Side-chain replacements in a nanobody against a carboxymuconolactone decarboxylase family protein

The site on this carboxymuconolactone decarboxylase family protein mixes aromatic and aliphatic side chains with histidines and charges of both signs, across helices and loops. A binder must cover the nonpolar surface without burying polar groups unpaired. All structures are computed, and every effect reflects a prediction of interface quality rather than a measurement.

Target sequence: MEPVRRDLPHGSRPLRGGTAQVSRTTVLDREVGQALSALSATAKRGLGDPGLAELVVIRASQLNHCAFCLDMHLALARRHGVSERQLDLLAAWEEAGDGVFDERERAALALTEAVTILTDGFVPAEVYSAAAKHFDEPRLAHLIALIVAINNWNRVMVARRIPPGGHTP

Starting nanobody: EVQLVESGGGLVQPGGSLRLSCAASGYTLSIVYTGWYRQAPGKGREFVAAINFDGSTYYADSVKGRFTISRDNSKNTVYLQMNSLRAEDTAVYYCAARTEDRVYGAYWGQGTQVTVSS

Co-folded model of the target and the binder:
């Protein structure tokens, strides 16, 4: 199976920015944006671990390739004291082992992957059970809500083509 | 809650300079991001410049090299130094701030008018 080359026209032709394509900068409806923000805030508060929350949010954003969310949450993770070593190795957290991410963090990251890539196993029982060993029922519920919330934001930001750089129109 | 007040707008000739200020009050320690946006008549609001809490800065391509964003934490104020102003910079300029509890939304100021005209 050969990788598909994404060789778009370049060189002698200017970029197509500003062409007659449908704008994606339509402002997110204010009430919808407020509801999404409230979900994120409630989930983060109920999880009660800001550093872990950023690891979860960053991992989901890596999986969904959301550059806006990655840029912002990497900065927030540092504000909450997440180490550069963990941030550098997060994309390979499973291979990095227990020395970089402890068992609670690994259980949360596994759940993050399973919920984000939902149809790849439909959140396997062993992934859910491992999370349930490390998070009581209220915290597990908020962890799942946090993963859902960031997946929603990843989709909104990518669909609107919001670039990294910490701005939303 | 956070409140933002813009100031420093006005009328200026092409090639001139202005410095905008965005003064924040309320829960200002929760602010993680402050940005400047502008809106010309009949157009959508567009990004101009922003500063993250860690000091990283971002600029729209149309203003790079002419505008500089900076922050004075002791005054809870973010500045936009606008040099080499052009007619197309004419707009109402708004500041916006994100907080830890509102990272995807923003608090907005009421705006300050900048007019570049002979």
């Amino acid at each position: 199976m050969e990788p598909v080359r994404r060789d778009l026209p370049h060189g002698s032709r200017p970029l197509r920015g500003g062409t007659a394509q449908v704008s994606r900068t339509t402002v997110l409806d204010r009430e919808v944006g407020q509801a999404l923000s409230a979900l994120s805030a409630t989930a983060k508060r109920g999880l009660g671990d800001p550093g872990l929350a950023e690891l979860v949010v960053i991992r989901a954003s890596q999986l969904n390739h959301c550059a806006f969310c990655l840029d912002m949450h990497l900065a927030l993770a540092r504000r909450h004291g997440v180490s550069e070593r963990q941030l550098d190795l997060l994309a390979a957290w499973e291979e990095a082992g227990d020395g970089v991410f402890d068992e609670r963090e690994r259980a949360a990251l596994a759940l993050t992957e399973a919920v984000t890539i939902l149809t790849d196993g439909f959140v396997p029982a062993e992934v859910y059970s491992a999370a349930a060993k490390h998070f009581d029922e209220p915290r597990l519920a908020h962890l799942i809500a946090l993963i859902v919330a960031i997946n929603n934001w990843n989709r909104v930001m990518v669909a609107r083509r919001i670039p990294p750089g910490g701005h939303t129109p | 809650e956070v409140q933002l007040v813009e100031s420093g707008g006005g009328l200026v000739q092409p090639g001139g300079s202005l410095r905008l200020s965005c003064a924040a009050s309320g829960y200002t320690l929760s602010i993680v991001y402050t940005g400047w946006y502008r809106q010309a008549p009949g157009k959508g609001r567009e990004f101009v410049a922003a500063i993250n809490f860690d000091g990283s800065t971002y600029y729209a391509d149309s203003v790079k090299g002419r505008f500089t964003i900076s922050r004075d934490n002791s005054k809870n104020t973010v500045y936009l130094q606008m040099n080499s102003l052009r007619a197309e910079d004419t707009a109402v300029y708004y500041c916006a701030a994100r907080t830890e509890d509102r990272v995807y939304g923003a608090y907005w100021g009421q705006g300050t008018q900048v007019t570049v005209s002979s």

Numbering is sequential along each chain and follows no antibody scheme. Residues belong to the binder unless marked as the target's. Each design is compared with its parent, the best design so far.

(1) The Y104W variant, modelled with the target, is seemingly a weaker binder. In CDR3, Y104 rests against target F68, C69, M72, W153 and M157 and hydrogen-bonds to target H73. The variant cannot be placed reliably, but the larger indole, which lacks a hydroxyl, may fit this pocket poorly. The parent stays.

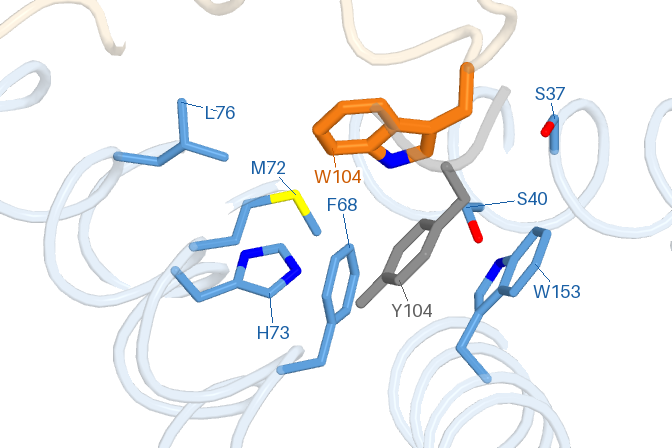
Y104W overlaid on the parent's pose near target F68, H73 and W153, with the old side chain gray, the new one orange and target residues blue. Each close-up shows one of several predicted models, with close polar atoms joined by dashes; only those that persist from model to model count as bonds in the text.

(2) N52R+D54L+G105Q+A106L is predicted to boost affinity greatly. The old residues make little or no contact. In CDR2, R52 now forms a salt bridge with target D71 and hydrogen-bonds to its backbone, while Y58 loses its own bond to that aspartate. L54 finds no steady partner. In CDR3, Q105 meets target L28 and G33, and L106 meets target P169. No replacement can be credited alone, and all four enter the new parent.

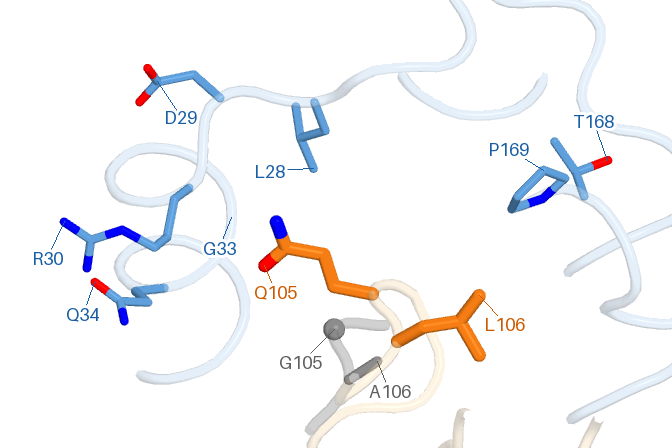
G105Q and A106L with target L28, G33 and P169.

(3) For R52F+Y58F+Y104Q+L106F, the prediction is sharply reduced binding. The replacements remove the charge paired with target D71 and the ring beside target W153, and alter the residues touching target H167 and P169. No dependable complex emerges to separate these effects, and the parent is kept.

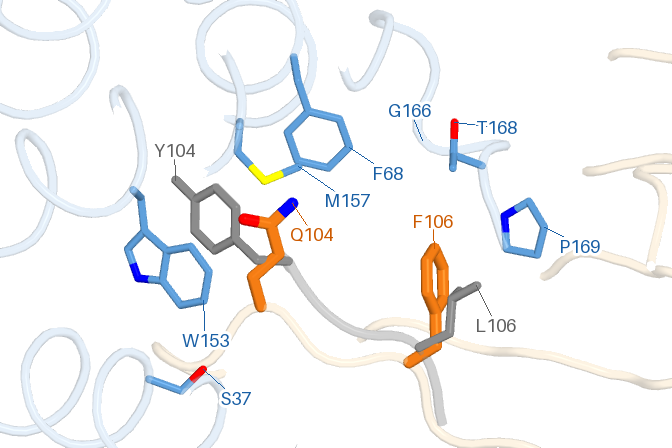
Y104Q and L106F overlaid on the parent's pose, with target F68, W153 and P169.

(4) The computed verdict on Y104N is a severely impaired binder, which is discarded. Its placement is uncertain, but asparagine is probably too short and polar to fill the pocket lined by target F68, W153 and M157. Together with Y104W, this suggests a need for tyrosine's particular shape or hydrogen bond.

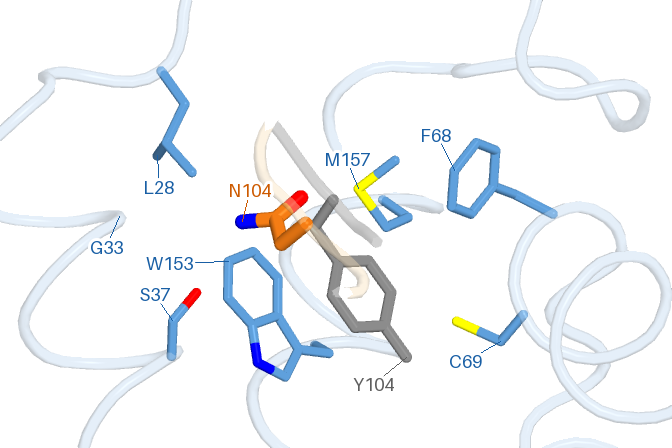
Y104N overlaid on the parent's pose, with target F68, C69, W153 and M157.

(5) Modelled in the complex, R52G appears to be a far weaker binder. Glycine loses both the salt bridge and the hydrogen bond to target D71, and Y33, R98 and L106 lose contacts with the target's C-terminal loop. Arginine, which is retained, may therefore steady the interface beyond its own partner.

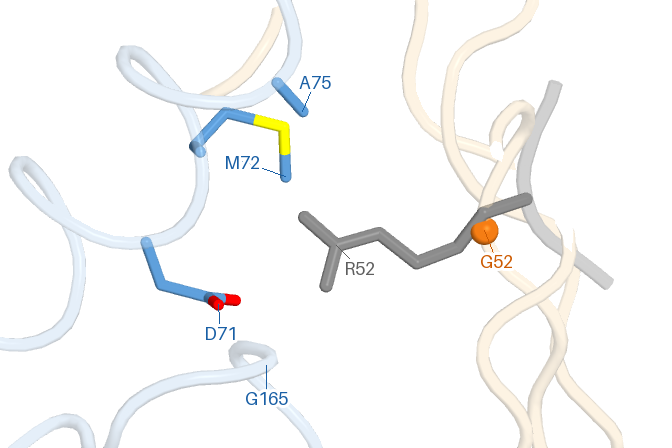
R52G with target D71, A75 and G165.

(6) F53L+R98D+V103P+Q105E is expected to compromise affinity heavily. In the parent, F53 in CDR2 lies against target A75 and R79, while R98 in CDR3 bonds to the backbone of target G166 and T168. V103 only grazes the target, and Q105 touches target L28 and G33. Aspartate cannot donate arginine's hydrogen bonds, but without a reliable structure the cause remains open. The set is dropped.

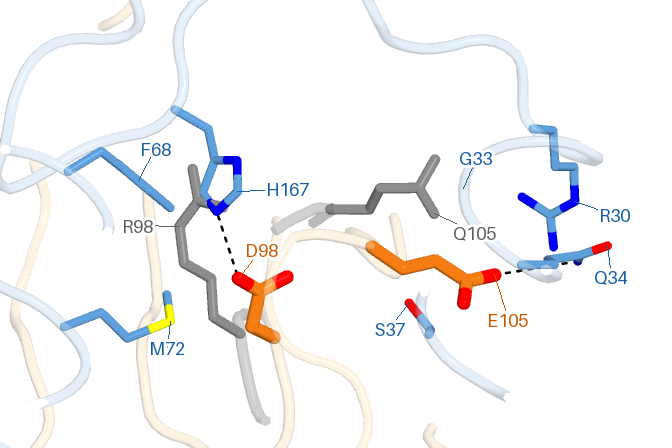
Q105E and R98D with target G33, F68 and H167.

(7) The predicted call for Q105G is much reduced binding. Restoring the starting glycine removes the packing against target L28 and G33 and may also loosen CDR3. This reversion isolates Q105 as an important part of design 2, and it stays.

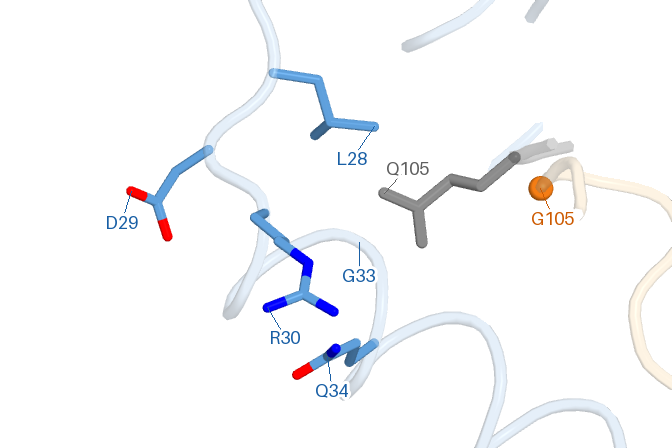
Q105G with target L28, R30 and G33.

(8) R102N is computed to be an improved binder. In CDR3, arginine only brushes target S37, whereas asparagine settles against it, and the E100 backbone gains a hydrogen bond to target K44. A compact, neutral amide plausibly suits this small polar helix residue better. This design becomes the parent.

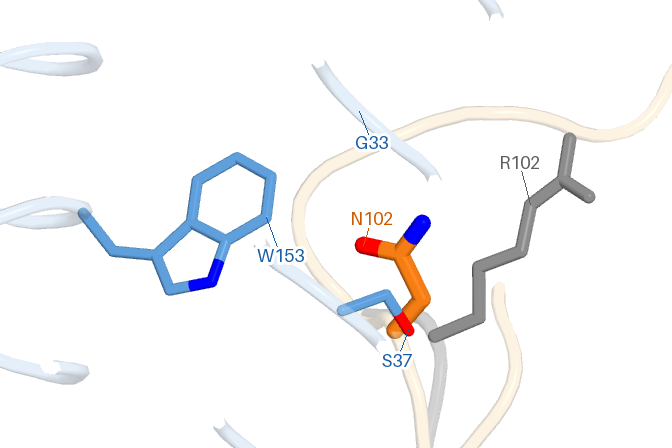
R102N with target G33, S37 and W153.

(9) The modelled V103P variant seems no different as a binder. In CDR3, valine touches target M72 and L76, and proline keeps only the methionine contact. R98 also loses its bond to the target T168 backbone. Either small nonpolar residue apparently serves here, and the parent keeps valine.

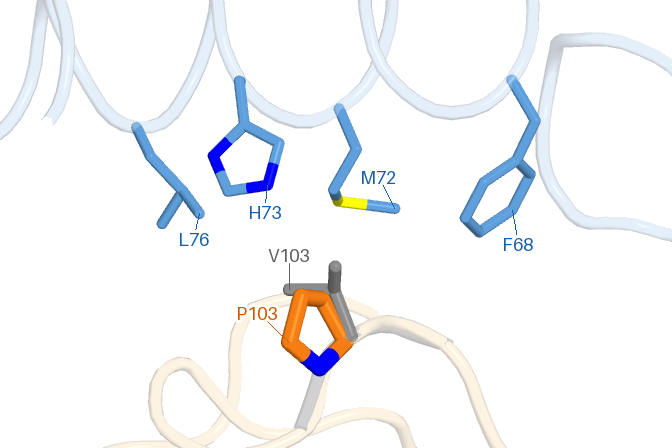
V103P with target F68, M72 and L76.

(10) The R98I replacement is predicted to compromise affinity severely. Isoleucine touches target H167 but gives up the packing against target F68 and G166 and the backbone bonds to target G166 and T168. Y33, F47 and Y58 also lose contacts with target H167, and new packing by Y58 and L106 does not compensate. The loop backbone seems to need a long hydrogen-bond donor, and R98 remains.

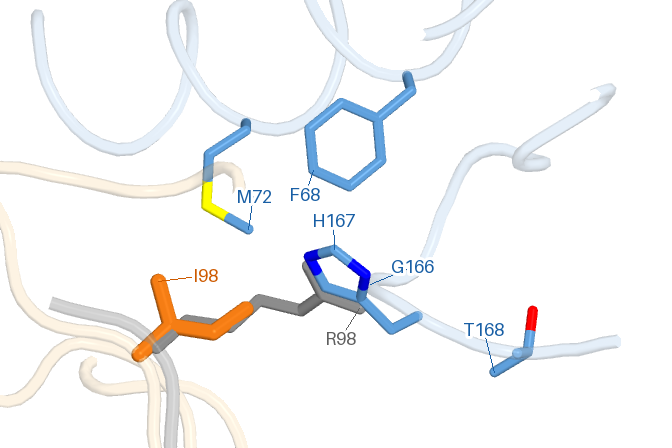
R98I with target F68, G166, H167 and T168.

(11) For Q105Y, the prediction is reduced binding. Tyrosine exchanges glutamine's packing against target G33 for a hydrogen bond to target R30, and the E100 backbone bond to target K44 disappears. As with Q105G, the result suggests that a close fit against the helix at target G33 matters. Glutamine is kept.

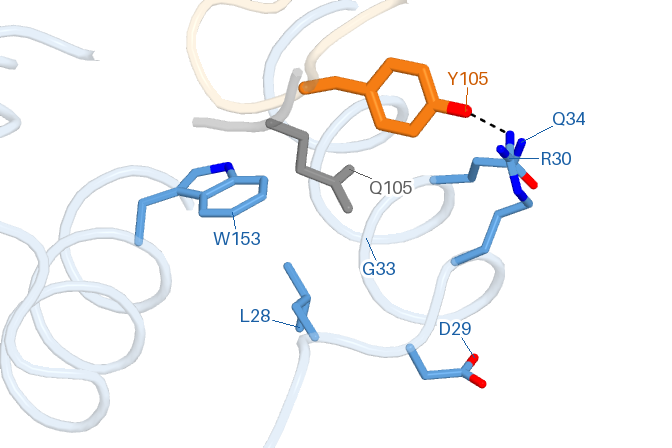
Q105Y with target L28, R30 and G33.

(12) The computed verdict on F53W is an equivalent binder. Tryptophan keeps the contact with target R79 but loses target A75. Elsewhere, R98 gains packing against target M72 and the E100 backbone loses its bond to target K44. The larger ring brings no net benefit, so the parent stands.

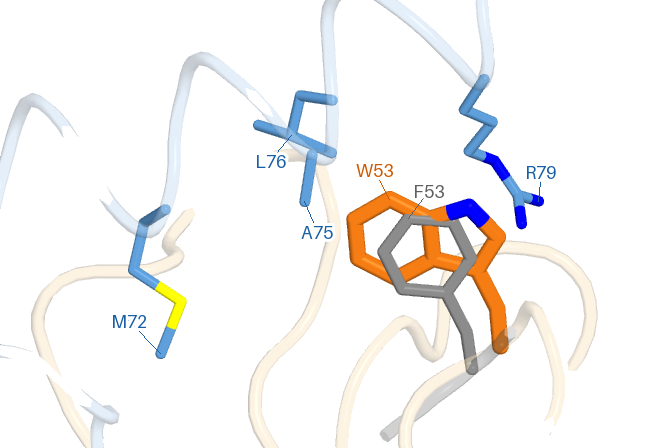
F53W with target A75, L76 and R79.

(13) The F53L variant, modelled with the target, is seemingly a stronger binder. Leucine retains target A75 and R79 and adds target L76. L54 now reaches target A75 and R78, and S30 in CDR1 hydrogen-bonds to target R79, although Y33, Y37 and E100 each give up a contact. The smaller side chain may let the loops sit closer to this helix. F53L enters the parent, and it is unlikely by itself to explain the loss in design 6.

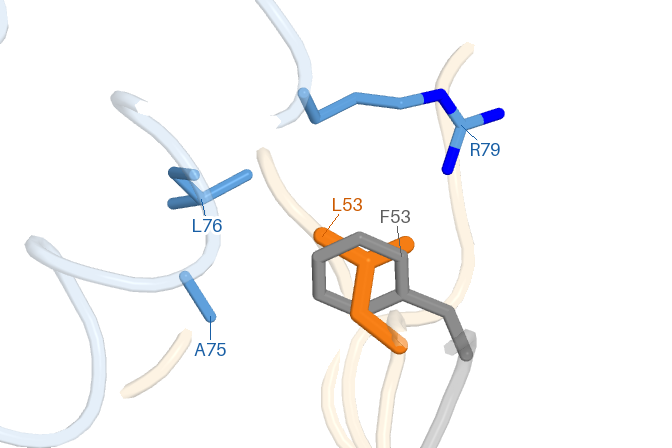
F53L with target A75, L76 and R79.

(14) The E100K replacement is expected to weaken affinity greatly. In CDR3, E100 forms a salt bridge with target K44, hydrogen-bonds to target H80 and touches target L76, but also lies near the like charge of target E54. The variant has no trustworthy binding geometry. Placing lysine beside target K44 probably costs more than relieving the acidic repulsion gains. E100 stays.

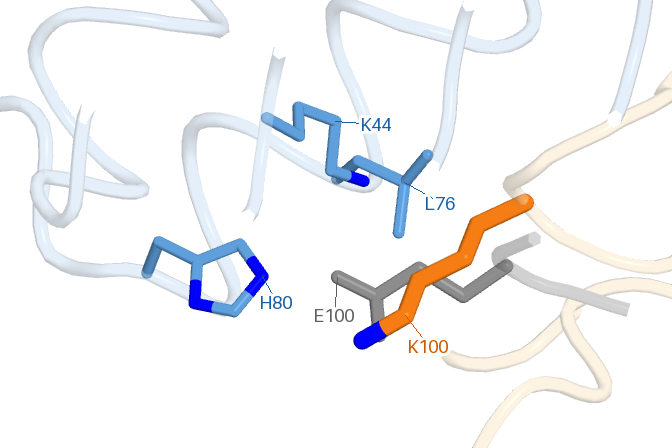
E100K overlaid on the parent's pose, with target K44, L76 and H80.

(15) For V32I+Y33E+R98T+Y104F, the predicted call is greatly reduced binding. In the parent's CDR1, V32 touches target L76, and Y33 lies along target G166 and H167. The design alters both, shortens the R98 donor and removes the Y104 hydroxyl that bonds to target H73. No reliable complex results, and the hydroxyl's own contribution cannot be separated. The parent is kept.

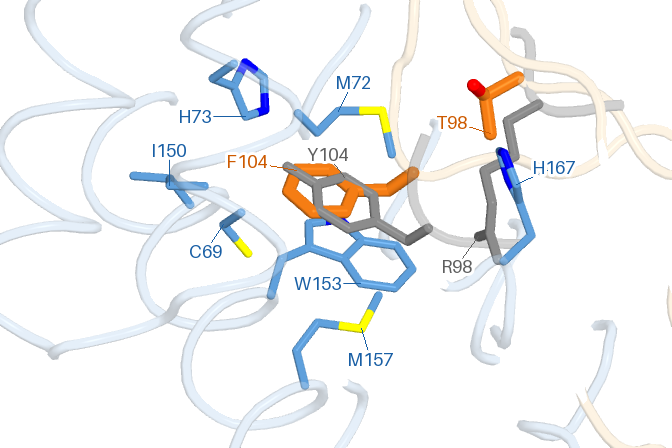
Y104F and R98T with target H73, W153, M157 and H167.

The best design overall is design 13, which carries N52R+F53L+D54L+R102N+G105Q+A106L. Its interface is modelled with confidence, and it is predicted to bind far better than the starting nanobody.

Final sequence: EVQLVESGGGLVQPGGSLRLSCAASGYTLSIVYTGWYRQAPGKGREFVAAIRLLGSTYYADSVKGRFTISRDNSKNTVYLQMNSLRAEDTAVYYCAARTEDNVYQLYWGQGTQVTVSS

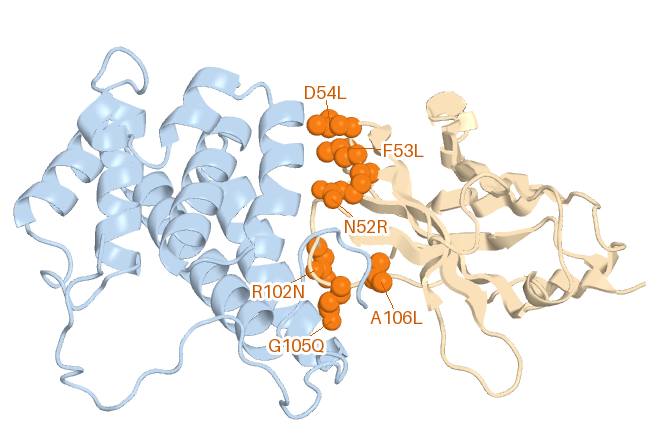
The final complex, with the target pale blue, the binder pale orange and side chains that differ from the start as orange spheres.

The predictions favor an interface carried by five positions. Y104 fills the pocket of target F68, W153 and M157 and bonds to target H73. R52 pairs with target D71, R98 donates hydrogen bonds to the target's C-terminal backbone, E100 engages target K44 and H80, and Q105 fits against target L28 and G33.

Around these, the predictions favor compact side chains: leucine at 53 against target A75, L76 and R79, and asparagine at 102 beside target S37. Tryptophan at 53 and proline at 103 bring no gain, while L54 and L106 are not tested alone. The changes to avoid are tryptophan or a small amide at 104, loss of either arginine, charge reversal at 100, and glycine or tyrosine at 105.